Nanobody design against a bacterial DUF2835 domain

The site on this bacterial DUF2835 domain-containing protein posed a mixed chemical problem. Its helices and loops set greasy and aromatic side chains beside charged ones, so a binder had to cover nonpolar surface without stranding polar groups. All structures and binding effects here were computed, not measured.

Target sequence: MPHYEFRLAISPEQYLAYYKGTIKQVIVTCDNGQRLQFPAALLRQFVSQHGIQGNFELQCDEQGRNATLIRRR

Starting nanobody: EVQLVESGGGLVRAGGSLRLSCAASLRVSSGTLLILGWFRQDPGKEREFVAAILSSSDATSYPDSVKGRFTISKDNARNAVYLQMNNLKPEDTAVYYCAVMILGRGSSDEFDYWGQGTQVTVSS

The predicted pose of the binder on its target:
């Protein structure tokens, strides 16, 4: 199963910008240097009044579908 | 549970103004961030995003079609959200909906709760 690890530091204001209706994708640089794009909606569960901070792992199938985002310890 | 009730719609001539209000009853944990929003819809079409504001700050977002003419605001003490609509055009005619997204849960980009809507009609 493909998985990707990366760090996030997204302010609440940056998260709000995803609701402009033009860009619904987040692009990150993974810990291994790869660039990864995924739907901003996956981040929704992690957003607090302080935005999103921490280390994350994205798991998906080989077609890039059925993505699951997990906060790392 | 969340209930949303819009008011302030009506008939107005082009170039005029209206102010919509949304009374919200919300029960969320301390530290929960909300996106409070307005959408509009013509019959037979998809809902169109109009405005959004964060519950924790004054940060807002607007599409180009209304930017500079519409202003979203909130009153946290009254649990109210407002939409000031200026320089109205016939194209702004629609049913306007208040909506809330509760962040910190879910993985959909859909808003969680919706009001029943208020009609705005702009005549030429």
């Amino acid at each position: 199963m493909p998985h990707y690890e990366f760090r996030l530091a997204i302010s609440p204001e940056q998260y709000l910008a995803y609701y402009k209706g033009t860009i619904k994708q987040v692009i990150v640089t993974c810990d291994n240097g790869q660039r990864l794009q995924f739907p901003a909606a996956l981040l929704r569960q992690f957003v607090s009044q302080h935005g999103i901070q921490g280390n994350f792992e994205l798991q998906c199938d080989e077609q890039g579908r059925n993505a699951t985002l997990i906060r790392r310890r | 549970e969340v209930q949303l009730v819009e008011s302030g719609g009506g008939l107005v001539r082009a170039g005029g103004s209206l102010r919509l209000s949304c009374a919200a009853s919300l029960r969320v944990s301390s530290g929960t961030l909300l996106i409070l929003g307005w959408f509009r819809q013509d019959p037979g079409k998809e809902r169109e995003f109009v405005a959004a504001i964060l519950s924790s700050s004054d940060a807002t977002s607007y599409p180009d079609s209304v930017k500079g003419r519409f202003t979203i605001s909130k009153d946290n003490a009254r649990n109210a959200v407002y939409l000031q609509m200026n320089n109205l055009k016939p194209e702004d005619t629609a049913v306007y909906y208040c909506a809330v997204m509760i962040l910190g849960r879910g993985s959909s980009d859909e808003f969680d709760y919706w009001g029943q809507g208020t009609q705005v009609t702009v005549s030429s």

Numbering is sequential along each chain, not an antibody scheme. Initially, the binder's CDR2 lay against target P12, E13 and L16, while CDR3 ran along target R44, Q45 and V47. Every swap was made in the binder, on the best design so far, called the incumbent.

Variant 1. Swapping L to V at position 103 weakened the modelled interaction. This CDR3 leucine had packed against target Y15 and V47, and the variant could not be placed reliably. Valine is shorter and branches nearer the backbone, so it may have fallen short of that patch.

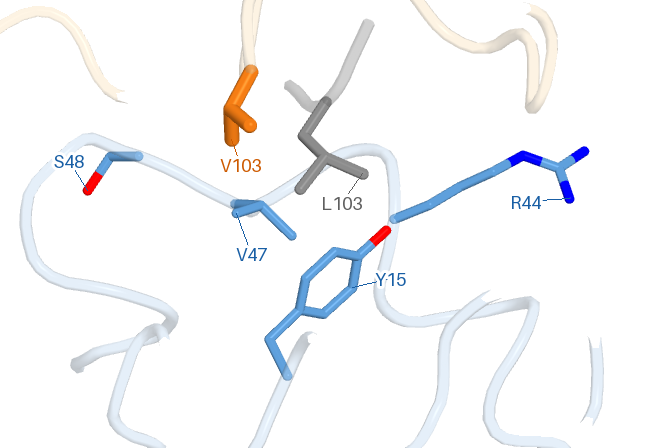
L to V at 103 near target Y15, R44, V47 and S48, with the old side chain gray, the new one orange and target residues blue. Here and below, any dashes link polar atoms that lie close in one sampled model; the discussion ignores those that don't recur across predictions.

Variant 2. With G to T at position 106, computed binding went down. The CDR3 glycine had hydrogen-bonded to target Q45, backbone to backbone. No dependable pose emerged, but a side chain could have crowded that approach or disfavored the loop's shape.

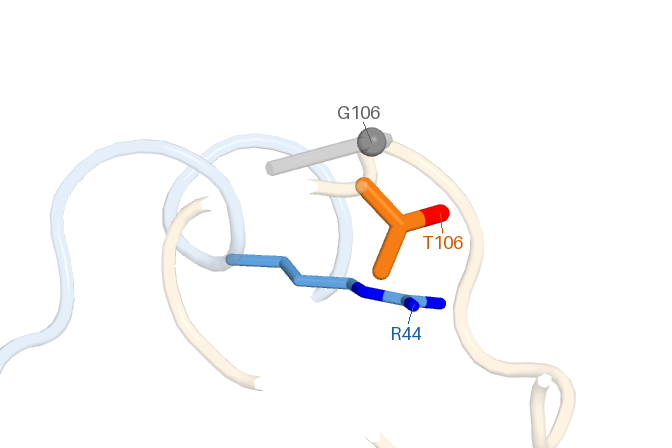
G to T at 106, laid onto the earlier pose, with target R44.

Variant 3. L to W at position 33, in CDR1, made the modelled interaction weaker. Leucine had rested against target S48. The variant's placement was uncertain, though the much larger indole may have lacked room beside this target loop.

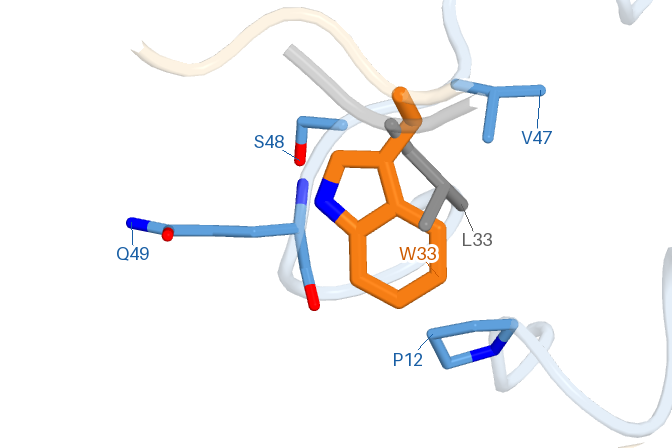
L to W at 33 with target P12, V47, S48 and Q49.

Variant 4. Combining S to A at position 61, R to N at 105 and G to A at 106 lowered computed binding. Binder S61 had touched target L16, while R105 and G106 had made backbone hydrogen bonds to target R44 and Q45. The pose became unreliable, and no swap could be singled out, although losing G106 echoed variant 2.

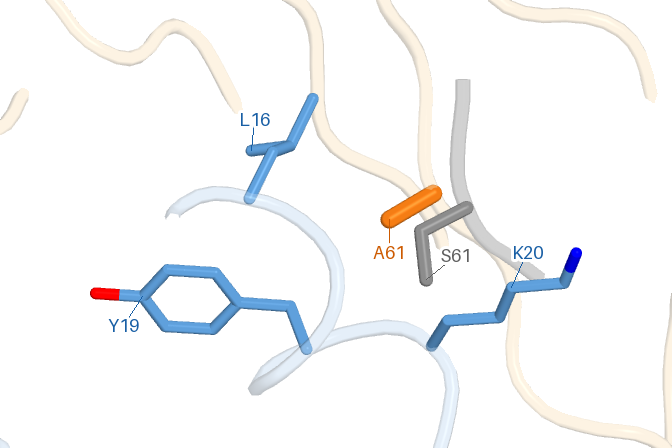
S to A at 61 with target L16, Y19 and K20.

Variant 5. Under G to E at position 104, F to M at 111 and D to E at 112, the modelled interaction got weaker. Binder G104 had bonded to the backbone of target R44 and V47, F111 had grazed target Y19, and D112 had formed a salt bridge with R44. Crowding at 104 or a misplaced carboxylate at 112 was plausible, but no trustworthy structure supported either.

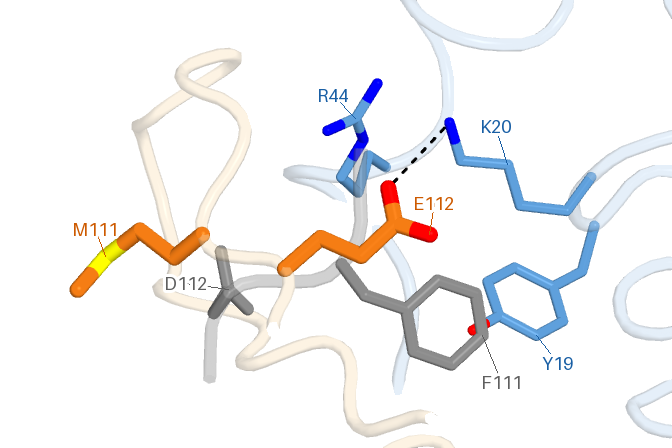
D to E at 112 and F to M at 111 with target Y19, K20 and R44.

Variant 6. S to Y at position 57 raised computed binding, making this the incumbent. The CDR2 serine had hydrogen-bonded to target E13; tyrosine instead packed on target P12 and bonded to the backbone of target Q49. Aromatic rings sit well against proline, and this reach from helix to loop apparently outweighed the losses, which included binder L54's contact with E13 and binder D109's salt bridge with target K24.

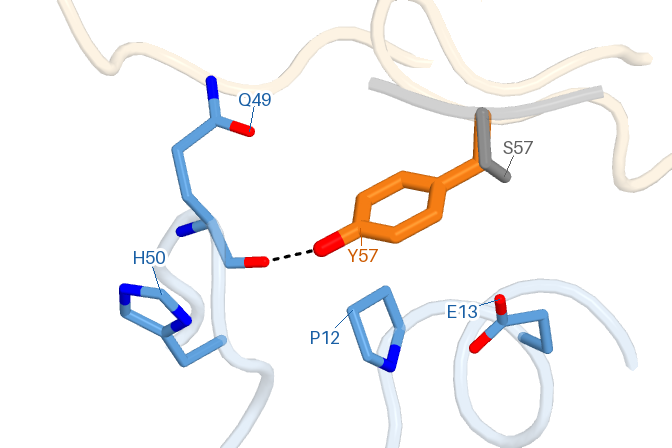
S to Y at 57 with target P12, E13, Q49 and H50.

Variant 7. Computed binding fell sharply with I to V at position 102, G to N at 104 and D to S at 109. Binder I102 and G104 had tied the CDR3 backbone to target R44, G104 also to V47, while D109 had only brushed the target. No credible pose remained. Replacing G104 was again a suspect, though never tested alone.

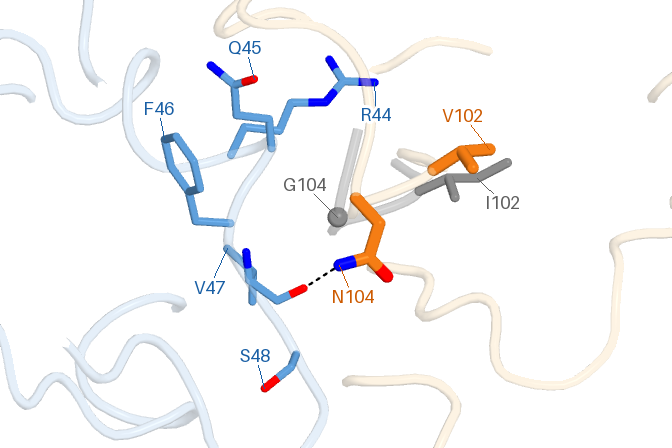
G to N at 104 and I to V at 102 with target R44, Q45, F46, V47 and S48.

Variant 8. S to I at position 61 strengthened the modelled interaction and was carried forward. In CDR2, serine had reached only target L16, whereas isoleucine also packed on target Y19 and K20. It probably buried more nonpolar helix surface, including lysine's hydrocarbon stem. Binder D109 also came to rest against target K24.

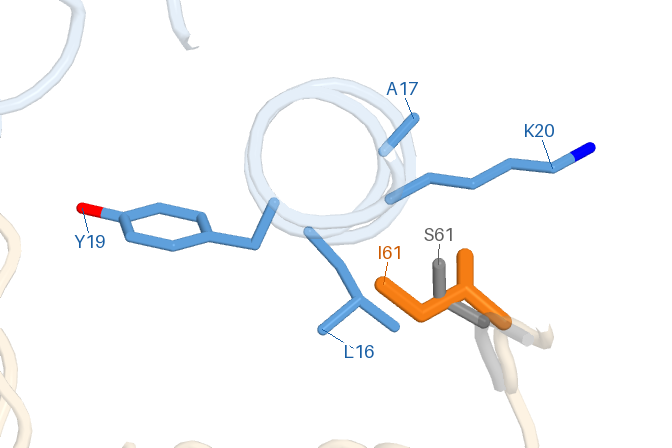
S to I at 61 with target L16, A17, Y19 and K20.

Variant 9. G to N at position 106 left the modelled interaction far weaker. Glycine's backbone bond to target Q45 gave way to an unresolved pose. Even asparagine, which tolerates some glycine-like conformations, did not substitute, suggesting that having no side chain mattered.

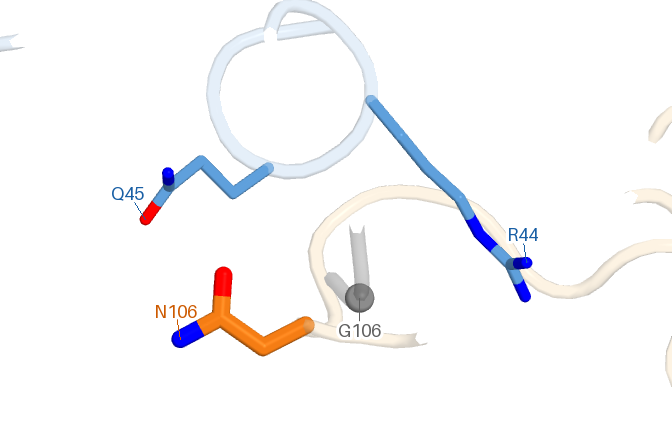
G to N at 106 with target R44 and Q45.

Variant 10. After A to S at position 59, computed binding was essentially unchanged, and the incumbent stayed. Serine kept this CDR2 alanine's packing on target E13 and added a hydrogen bond to it. That bond may merely have repaid the cost of displacing water.

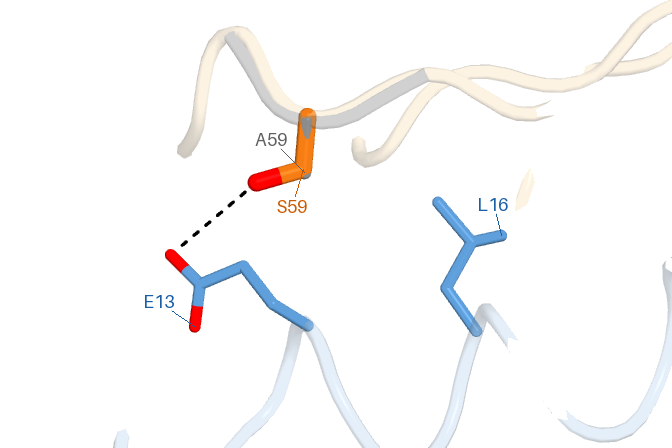
A to S at 59 with target E13 and L16.

Variant 11. A to V at position 59 brought computed binding down. Valine kept the contact with target E13 and added target L16, so the contacts did not explain the loss. Branched, nonpolar bulk may have fitted poorly beside the carboxylate.

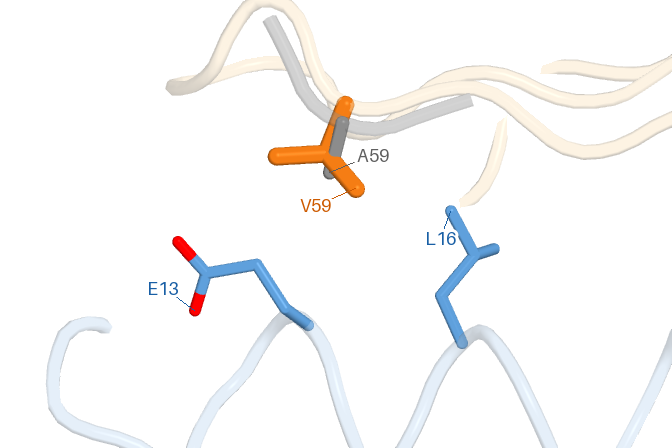
A to V at 59 with target E13 and L16.

Variant 12. The modelled interaction became much weaker with I to Y at position 35, A to L at 52 and D to H at 112. Binder I35 had packed on target L16 and Y19, A52 had skimmed L16, and D112 had paired with target R44. With no reliable structure, overfilling near L16 and losing the acid both remained possible causes.

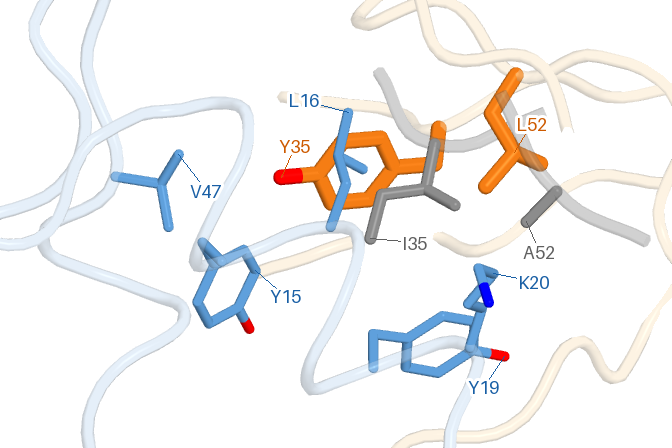
I to Y at 35 and A to L at 52 with target Y15, L16, Y19, K20 and V47.

Variant 13. D to R at position 112 sent computed binding steeply down. The swap replaced the salt-bridge partner of target R44 with another positive charge. Repulsion was a likely contributor, although the complex could not be modelled with confidence.

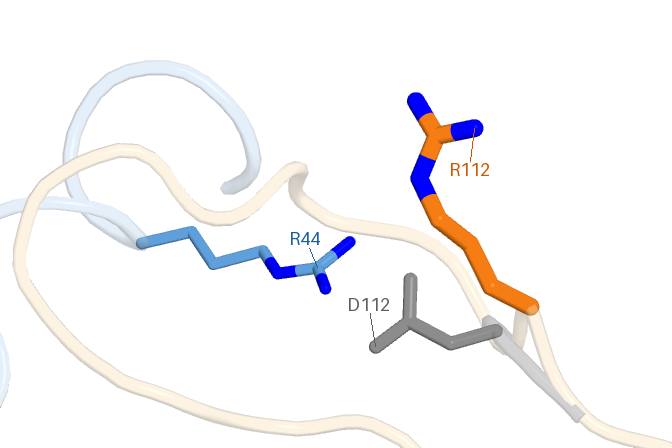
D to R at 112, laid onto the earlier pose, with target R44.

Variant 14. Together, L to G at position 103, G to F at 106 and S to L at 107 greatly weakened the modelled interaction. They removed packing on target Y15 and V47 and added bulk where the binder had met target Q45 and grazed A41, L42 and R44. The pose was uncertain and the effects inseparable, but single swaps at 103 and 106 had already lowered computed binding.

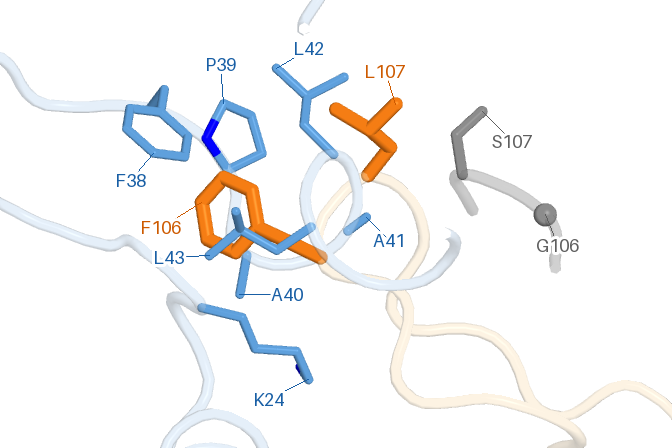
G to F at 106 and S to L at 107, laid onto the earlier pose, with target K24, F38, P39, A40, A41, L42 and L43.

Variant 15. With V to T at position 28, T to P at 32 and A to S at 59, computed binding went up, giving a new incumbent. Position 28 had no steady target contact before or after. Proline lost threonine's backbone bond to target Q49 and scarcely touched it, while S59 again bonded to target E13. Since S59 alone had been neutral, the CDR1 swaps probably contributed, perhaps by stiffening the loop, but the contacts did not explain the gain.

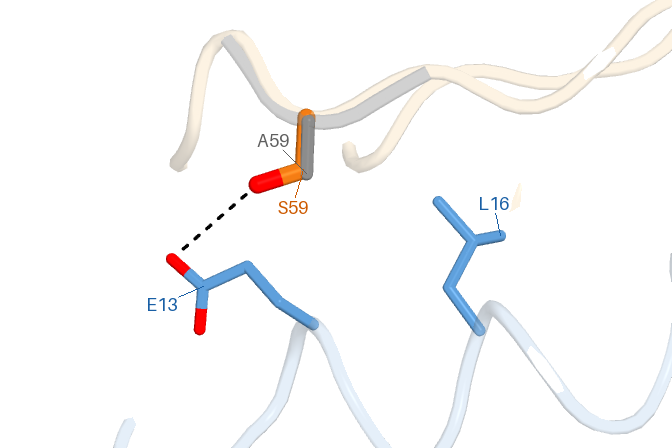
A to S at 59 with target E13 and L16.

Variant 16. E to K at position 110 left computed binding about level and was not kept. This CDR3 residue bonded to target R44 through its backbone both before and after, which may explain why charge reversal was tolerated. Binder D109 lost its packing on target K24.

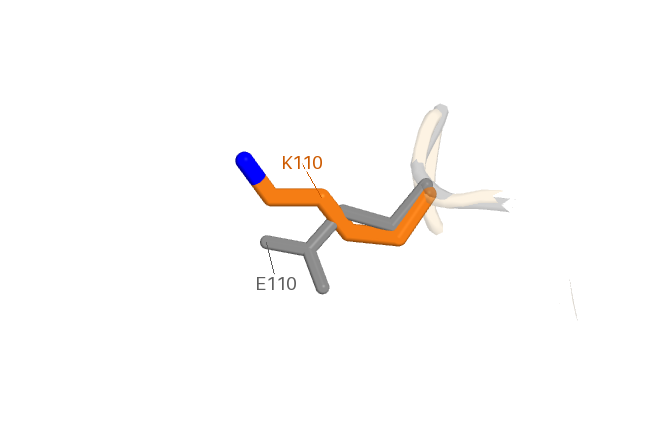
E to K at 110, with no target residue close enough to be drawn.

The best design was variant 15, carrying T28, P32, Y57, S59 and I61. Its modelled interaction was far stronger than the start's, with a confidently predicted interface.

Final sequence: EVQLVESGGGLVRAGGSLRLSCAASLRTSSGPLLILGWFRQDPGKEREFVAAILSSYDSTIYPDSVKGRFTISKDNARNAVYLQMNNLKPEDTAVYYCAVMILGRGSSDEFDYWGQGTQVTVSS

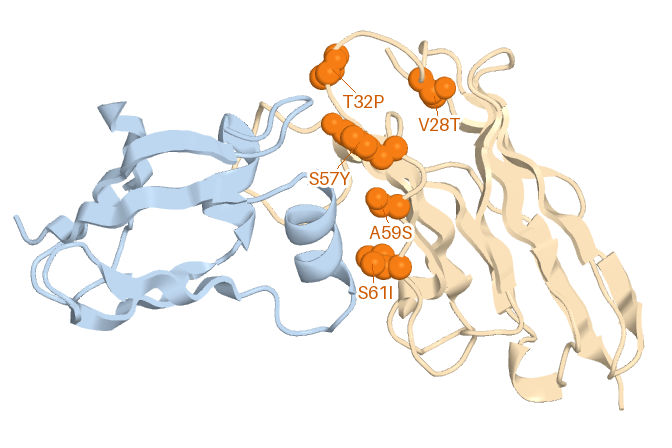
The final complex, target pale blue and binder pale orange, with side chains changed from the start as orange spheres.

The predictions favored a CDR3 whose backbone lay closely along target R44, Q45 and V47, with glycine at binder 106, leucine at 103 against target Y15 and V47, and aspartate at 112 paired with R44. Glycine at 104 also looked worth keeping, on less direct evidence. In CDR2 they favored tyrosine at 57, spanning target P12 and Q49, isoleucine at 61 over target L16, Y19 and K20, and a small alanine or serine at 59 beside target E13. They argued against side chains at 106, a shorter residue at 103, positive charge at 112, tryptophan at 33 and valine at 59.